# Side-chain swaps in a minibinder against an MJ1316 domain protein

The target is a bacterial MJ1316 RNA cyclic group end recognition domain-containing protein.

Target sequence: MQPVQDLLHRIQWDKAFADADFEIGYYDRIEDRIILVPFSALHFRKDDRFAFELYDSSGQIHSVPFHRVREIYRDGKCIWRRVSK

Starting binder, 70 residues: QKERLINEFLELMEQLADLGMSDDRLDIYLDRFKSALSNGDISGMKSTLEILKELVKAAKAAAAAAAHHQ

Co-folded model of the target and the binder:
């Protein structure tokens, strides 16, 4: 099975595939639910192979490990979903 | 050599997540592996990978048993 990191990398760099609106759903432990964000909100650090970052409404950085990703949508259609979550 | 260990780690973490391991447990192994990596502790990285391999084996066996008895 392909790690979700490889799919996220494809959205970053494969221009034909990336020509769409992507949403990433991840589990947030504090809110105890899946939160959907546009892919454009994700920040990838070159020195971090394990997580992406989001800025919350206060400007604080939240690091989200890739294993917390639950769903990925392309133009509103689910193209990836974690099997047991 | 580090790159191969990182790729193997990421694959094992994906398997455990797909097999239903809780995010809190996955966070523990992630922190352990990241700490070993940042310290250049190859032995610690490999030790963590061996633990994850055993957990995947156990989780696959449990999933197979559950499917058989359903």
């Amino acid at each position: 099975m392909q790690p979700v990191q490889d799919l996220l990398h494809r959205i970053q760099w494969d221009k034909a595939f990336a020509d769409a609106d992507f949403e990433i759903g991840y589990y947030d432990r504090i809110e105890d639910r899946i939160i959907l964000v546009p892919f454009s909100a994700l920040h990838f650090r070159k020195d971090d192979r394990f997580a992406f970052e989001l800025y919350d409404s206060s400007g604080q950085i939240h690091s989200v490990p890739f294993h917390r990703v639950r769903e990925i949508y392309r133009d509103g259609k689910c193209i990836w979903r974690r099997v047991s979550k | 050599q580090k790159e191969r260990l990182i790729n193997e780690f990421l694959e094992l973490m994906e398997q455990l997540a797909d097999l239903g391991m809780s995010d809190d447990r996955l966070d523990i192994y992630l922190d352990r592996f990241k700490s070993a990596l940042s310290n250049g502790d190859i032995s610690g990285m490999k030790s963590t990978l061996e633990i994850l391999k055993e957990l995947v084996k156990a989780a696959k066996a449990a999933a197979a048993a559950a499917a058989h008895h359903q």

All structures and binding effects here are computed, and none has been confirmed by measurement.

## The central patch and the target's C-terminal tail

The first variant is L26V/L30W, in binder helix 2, where L26 rests against target H67 and L30 against target F50 and P65. The pair may render the binder less potent at binding than the starting design. No reliable bound arrangement emerges. Shrinking one leucine while enlarging the other could spoil the fit, though neither swap can be blamed alone. The start remains the current lead.

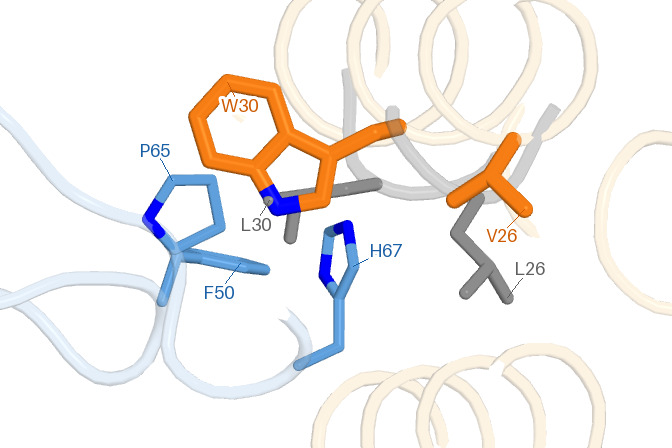
L26V/L30W beside target F50, P65 and H67, with old side chains gray, new ones orange and target residues blue. Only one of the repeated predictions is pictured each time, with dashes for its possible hydrogen bonds; the text goes by what most predictions agree on, which may be fewer bonds.

A17→D puts an acid in helix 1, where alanine touches target R82. The swap leaves a weaker predicted binder. D17 forms salt bridges with target R82 and K85 and a backbone hydrogen bond to S84, while binder E14 stops resting against target V4. The new ion pairs may not repay the cost of stripping water from the carboxylate.

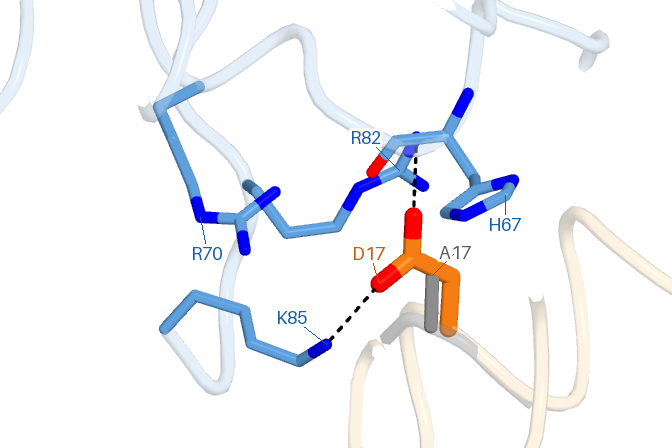
A17→D with target H67, R70, R82 and K85.

L19V/L26H changes a helix 1 leucine that grazes target S84, along with the leucine against target H67. The computed effect on binding is strongly unfavorable. The binder cannot be placed with confidence, so contacts offer no way to separate the swaps.

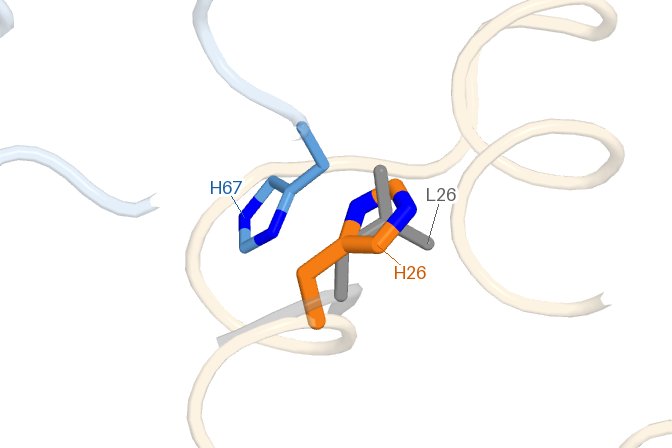
The L26→H swap of this pair, beside target H67.

L26→H alone replaces the leucine against target H67 and keeps binder L19. With this swap, predicted binding weakens sharply. The placement is again uncertain, and the histidine is enough for a large loss without L19→V. A flat, polar ring probably substitutes poorly for a branched aliphatic side chain here.

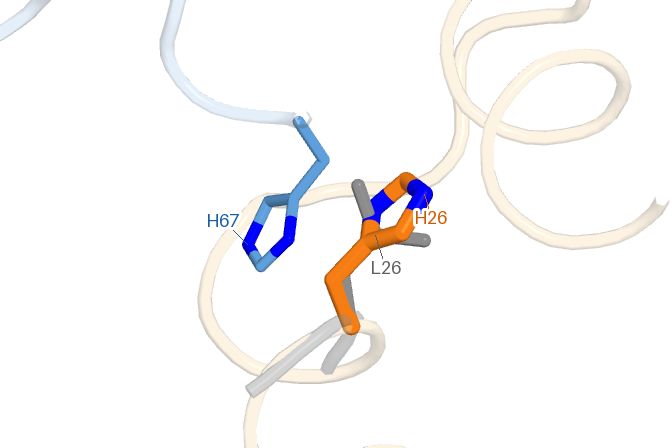
L26→H on its own, beside target H67.

## Helix 1 and the adjoining loop

F9→P replaces a helix 1 ring that lies against target F50. Compared with the current lead, the variant shows a loss of predicted affinity. P9 still meets F50, but binder L37 no longer does; binder D23 gains contact with target H67, and binder K34 pairs with target D48. Proline lacks the amide hydrogen a helix needs, so backbone strain is a likely cause.

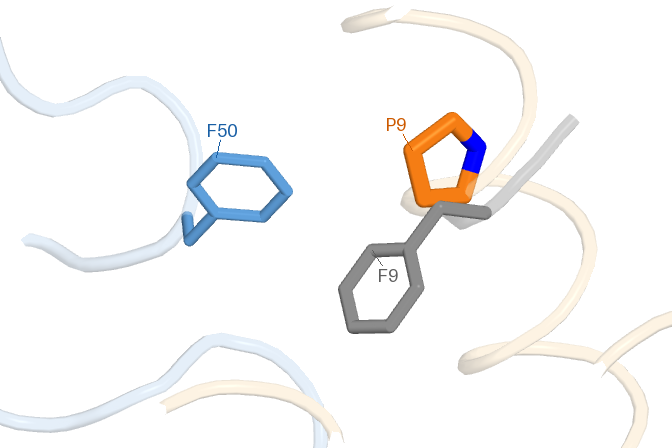
F9→P next to target F50.

L19→Q makes the binder side chain that skims target S84 polar. The swap may leave the binder about as potent at binding as the current lead. Q19 stays at the margin of S84, and binder D23 loses its packing against target R68. Position 19 seems to contribute little to the interface, and the leucine stays.

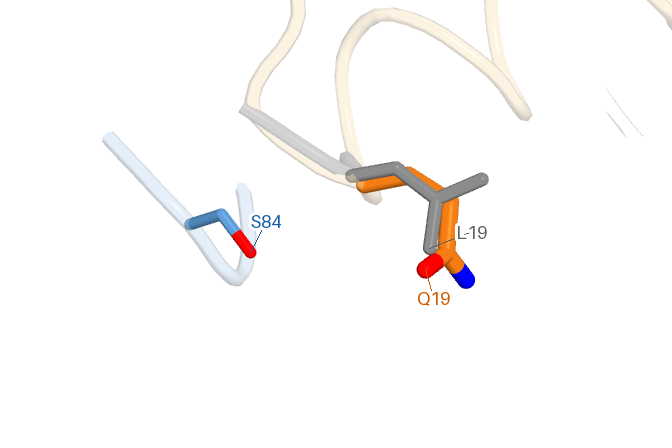
L19→Q near target S84.

S22→Y enlarges a binder loop residue that only brushes target K85. The result is a weaker binder in the prediction. Y22 finds no lasting partner, and the backbone hydrogen bond from binder M21 to K85 disappears, as does the packing of binder E14 on target V4 and binder D23 on target R68. The bulky ring may shift the loop and its neighbors.

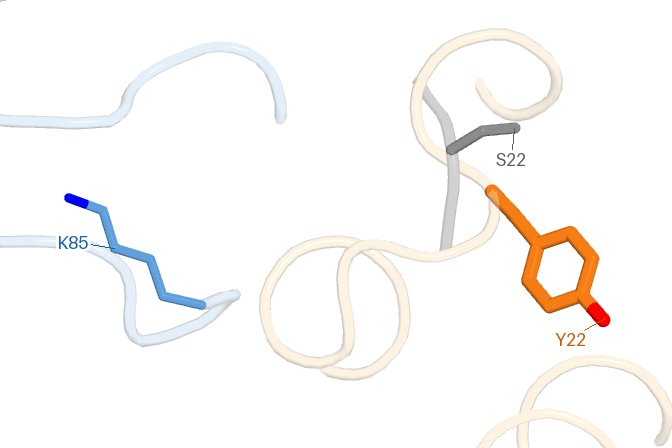
S22→Y near target K85.

F9V/D18N alters helix 1 at both sites. F9 touches target F50, while D18 touches target M1 and V83, forms a salt bridge with R82 and makes a backbone hydrogen bond to S84. The modelled effect on binding is favorable, and this variant becomes the current lead. V9 still reaches F50. N18 hydrogen-bonds to R82 and keeps V83 and S84, but leaves M1.

In helix 2, D23 gains contact with target H67, D24 pairs with target R68 and K34 with target D48, while L37 leaves target F50. The binder may sit slightly differently, but neither swap can take the credit alone.

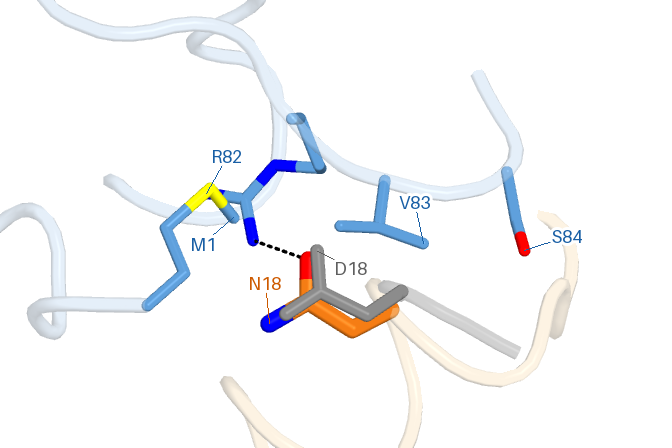
The D18→N swap with target M1, R82, V83 and S84.

E14→D shortens a helix 1 acid that touches target P3, hydrogen-bonds to the V4 backbone and pairs with R82. With this swap, computed binding improves, and D14 is carried forward. It keeps those interactions and, in this model, adds a backbone hydrogen bond to R82. The shorter side chain may hold the same partners while giving up less freedom of motion.

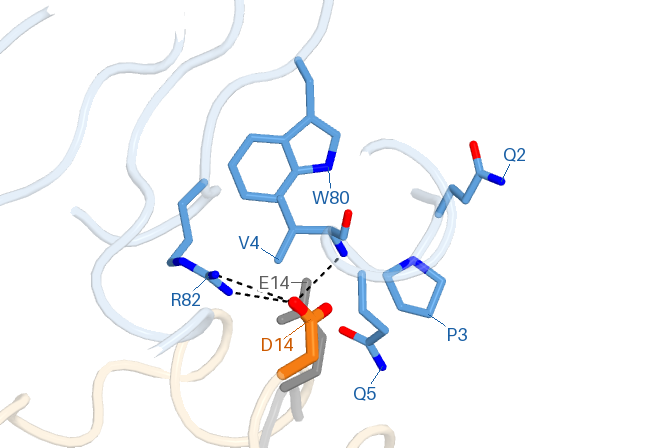
E14→D among target Q2, P3, V4, Q5, W80 and R82.

## The target's F50 loop and chain ends

N7Y/K34E spans both helices. Binder N7 hydrogen-bonds to target R49, and binder K34 pairs with target D48 while lying against F50. Relative to the current lead, the variant loses predicted affinity. Y7 hardly reaches R49. E34 keeps F50, which binder L37 also regains, but brings its negative charge near D48. Both the lost hydrogen bond and the repulsion could contribute.

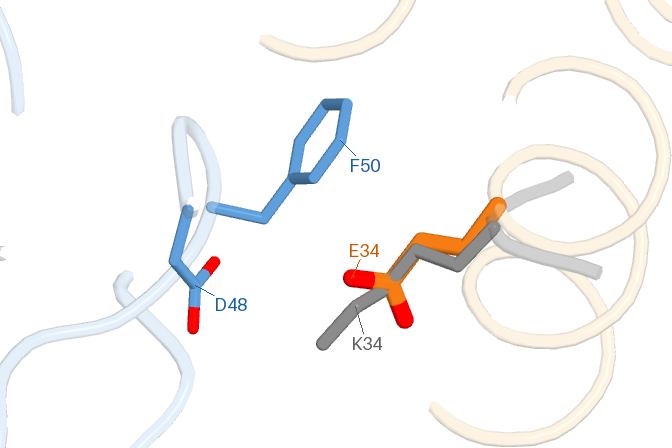
The K34→E swap beside target D48 and F50.

N18→P replaces the helix 1 asparagine that hydrogen-bonds to target R82 and, through the backbone, to S84. It leaves a much weaker predicted binder. No trustworthy complex is available to inspect, but proline removes the side-chain amide and probably distorts the helix where it meets the target's tail.

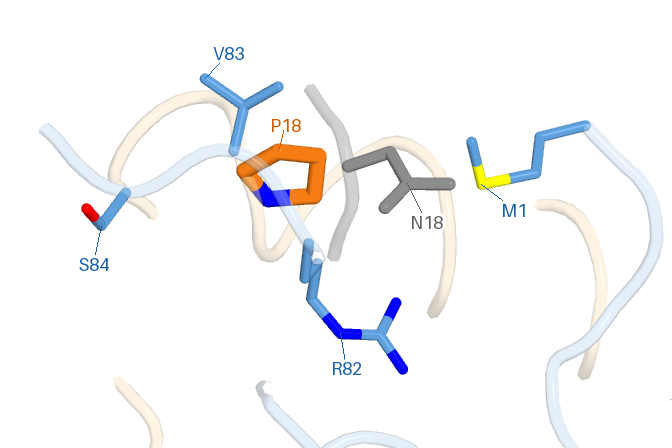
N18→P with target M1, R82, V83 and S84.

L10→E introduces a charge in helix 1, where the current lead's leucine nestles among target Q5, F50 and F66, with a backbone hydrogen bond to Q5. The computed effect on binding is highly unfavorable. E10 keeps F50 and forms a salt bridge with target R49, but loses Q5 and F66. An ion pair apparently cannot replace nonpolar packing between these aromatic rings.

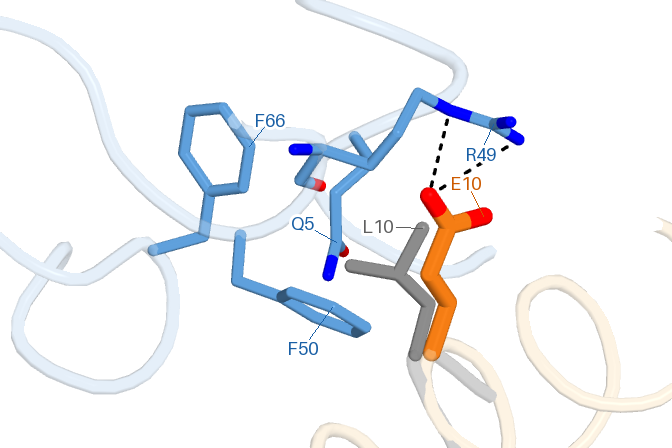
L10→E among target Q5, R49, F50 and F66.

## Helices 2 and 3

L26→Y sets a large ring where the helix 2 leucine meets target H67. With tyrosine, modelled binding weakens greatly. Y26 still touches H67 and binder A17 joins it, but binder D23 loses its packing against target H67 and R68 and its salt bridge to R70. The ring may fit poorly enough to displace this nearby acid.

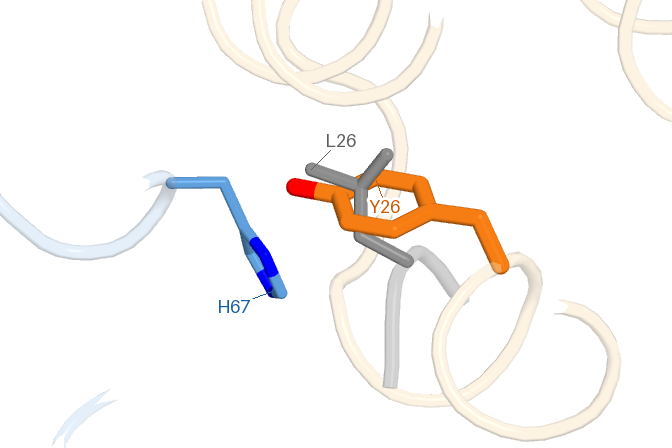
L26→Y beside target H67.

A58→E adds an acid in helix 3, where alanine has no persistent contact with the target. The swap may render the binder more potent at binding, and it joins the current lead. E58 also stays clear of the target, so contacts do not explain the gain. Long-range attraction to the arginine-rich site or an effect on the binder's own fold is possible.

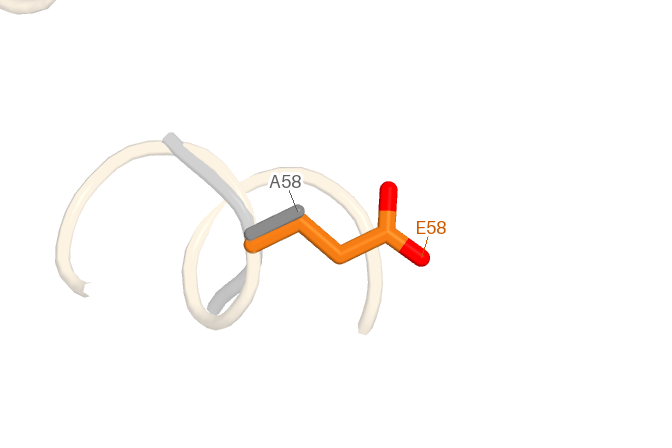
A58→E, with no target residue close enough to draw.

D23→E lengthens a helix 2 acid that lies against target H67 and R68 and forms salt bridges with R68, R70 and K85. This leaves a weaker binder by computation. E23 keeps the R70 and K85 bridges, touches target Y27 and hydrogen-bonds to H67, but now meets R68 without an ion pair. Binder D27 gains a bridge to target R29. Since the charge is unchanged, aspartate's shorter reach probably suits this basic cluster better.

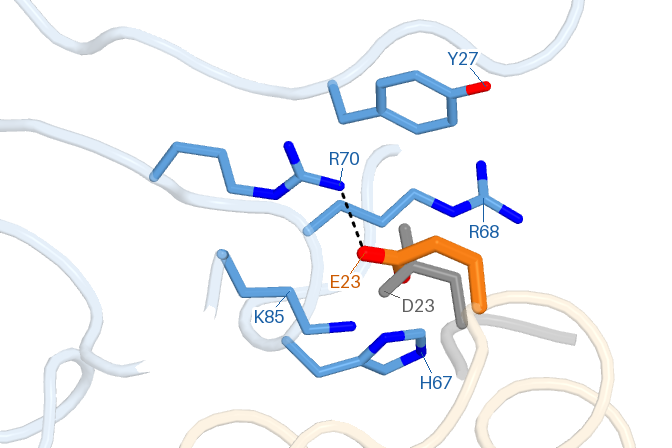
D23→E among target Y27, H67, R68, R70 and K85.

K34→H replaces the helix 2 lysine that pairs with target D48 and leans on F50. The predicted effect on binding is severely unfavorable. H34 retains only F50. Binder L10 loses target F66 and its backbone bond to Q5, and binder D23 loses its bridge to target R68. The missing charge is unlikely to be the whole cause, since the variant containing E34 suffers less; a wider shift of the binder may add to the loss.

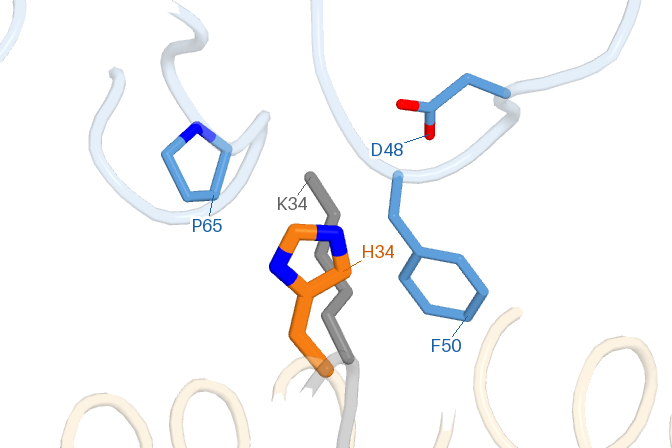
K34→H with target D48, F50 and P65, the old binder overlaid on the new pose.

## Around target R82 and H67

D14F/N18E changes neighboring turns of helix 1. D14 touches target P3, bonds to the V4 backbone and pairs with R82, while N18 hydrogen-bonds to target R82 and S84. Against the current lead, the variant shows a large loss of computed affinity. F14 keeps only P3, and E18 merely skirts target M1, W80 and V83. Binder L10 loses target F66 and its bond to Q5, and target R82 leaves binder A17 and pairs with binder D23. The polar network around R82 seems to come apart, though each swap's share is unknown.

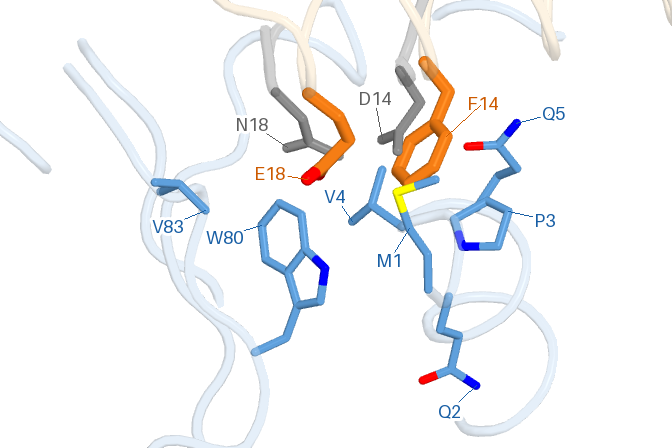
D14F/N18E with target M1, Q2, P3, V4, Q5, W80 and V83.

L26→F exchanges the leucine against target H67 for a nonpolar ring. It may make the binder far less potent at binding than the current lead. F26 holds no stable target contact. Binder M13 and A17 gain target F50 and H67, respectively, but binder N7, L10 and N18 lose their hydrogen bonds to target R49, Q5 and S84. Histidine, tyrosine and phenylalanine all fare badly here, which points to shape more than polarity.

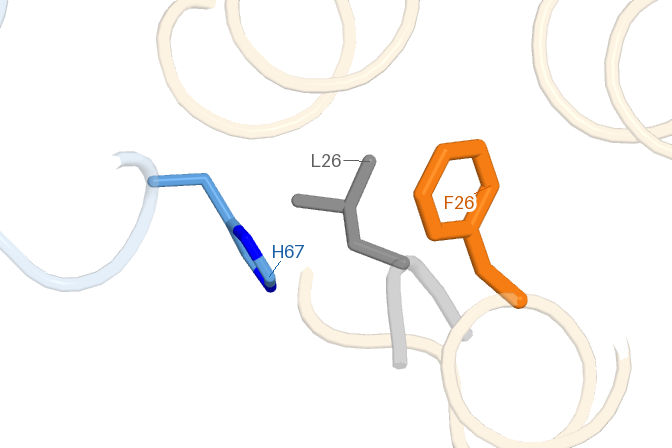
L26→F beside target H67.

D27→L removes a helix 2 acid that hydrogen-bonds to target H67 and pairs with R68. The swap leaves a far weaker predicted binder. L27 simply rests against H67. Binder D23 trades packing on H67 for a hydrogen bond and pairs with target R29. Binder D14 makes a backbone bond to target R82, but binder N18 and M21 lose theirs to target S84 and K85. These rearrangements apparently cannot make up for the missing carboxylate.

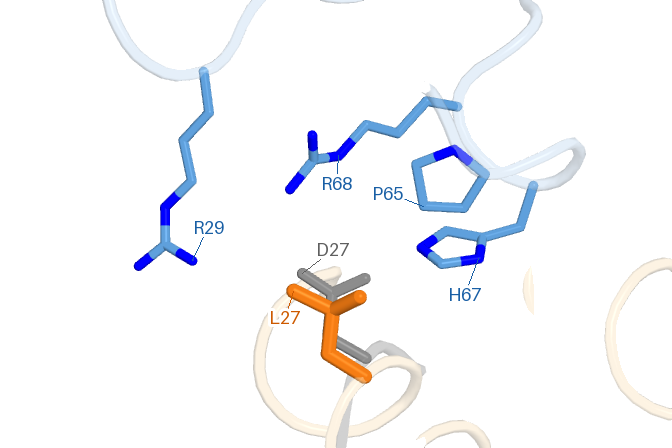
D27→L with target R29, P65, H67 and R68.

## The whole interface

The best design carries F9V/E14D/D18N/A58E. It is predicted to bind far better than the start, and its interface is modelled with confidence.

Final sequence: QKERLINEVLELMDQLANLGMSDDRLDIYLDRFKSALSNGDISGMKSTLEILKELVKEAKAAAAAAAHHQ

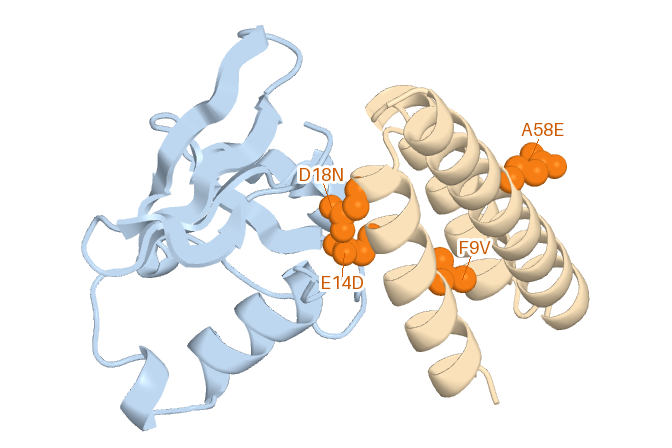
The final complex, with the target pale blue, the binder pale orange and side chains that differ from the start as orange spheres.

The predictions favor a nonpolar face around target F50, supplied by binder I6, V9, L10, L30 and F33, with leucine strongly preferred to glutamate at position 10. Against target H67, binder position 26 does best with leucine, and every ring tried there is costly. At the edge of this face, lysine at position 34 suits target D48, while binder E3 and N7 engage target R49.

Toward the target's basic residues, the predictions favor short polar side chains: aspartate at binder positions 14, 23 and 27, with glutamate doing worse at both 14 and 23. Asparagine at 18 and valine at 9 are supported only as a pair. Glutamate at 58 helps without touching the target, whereas an acid at 17 hurts despite its new salt bridges, so charge needs the right placement. The predictions also argue against proline in helix 1, a bulky ring at loop position 22, and trading the acid at 27 for a nonpolar side chain.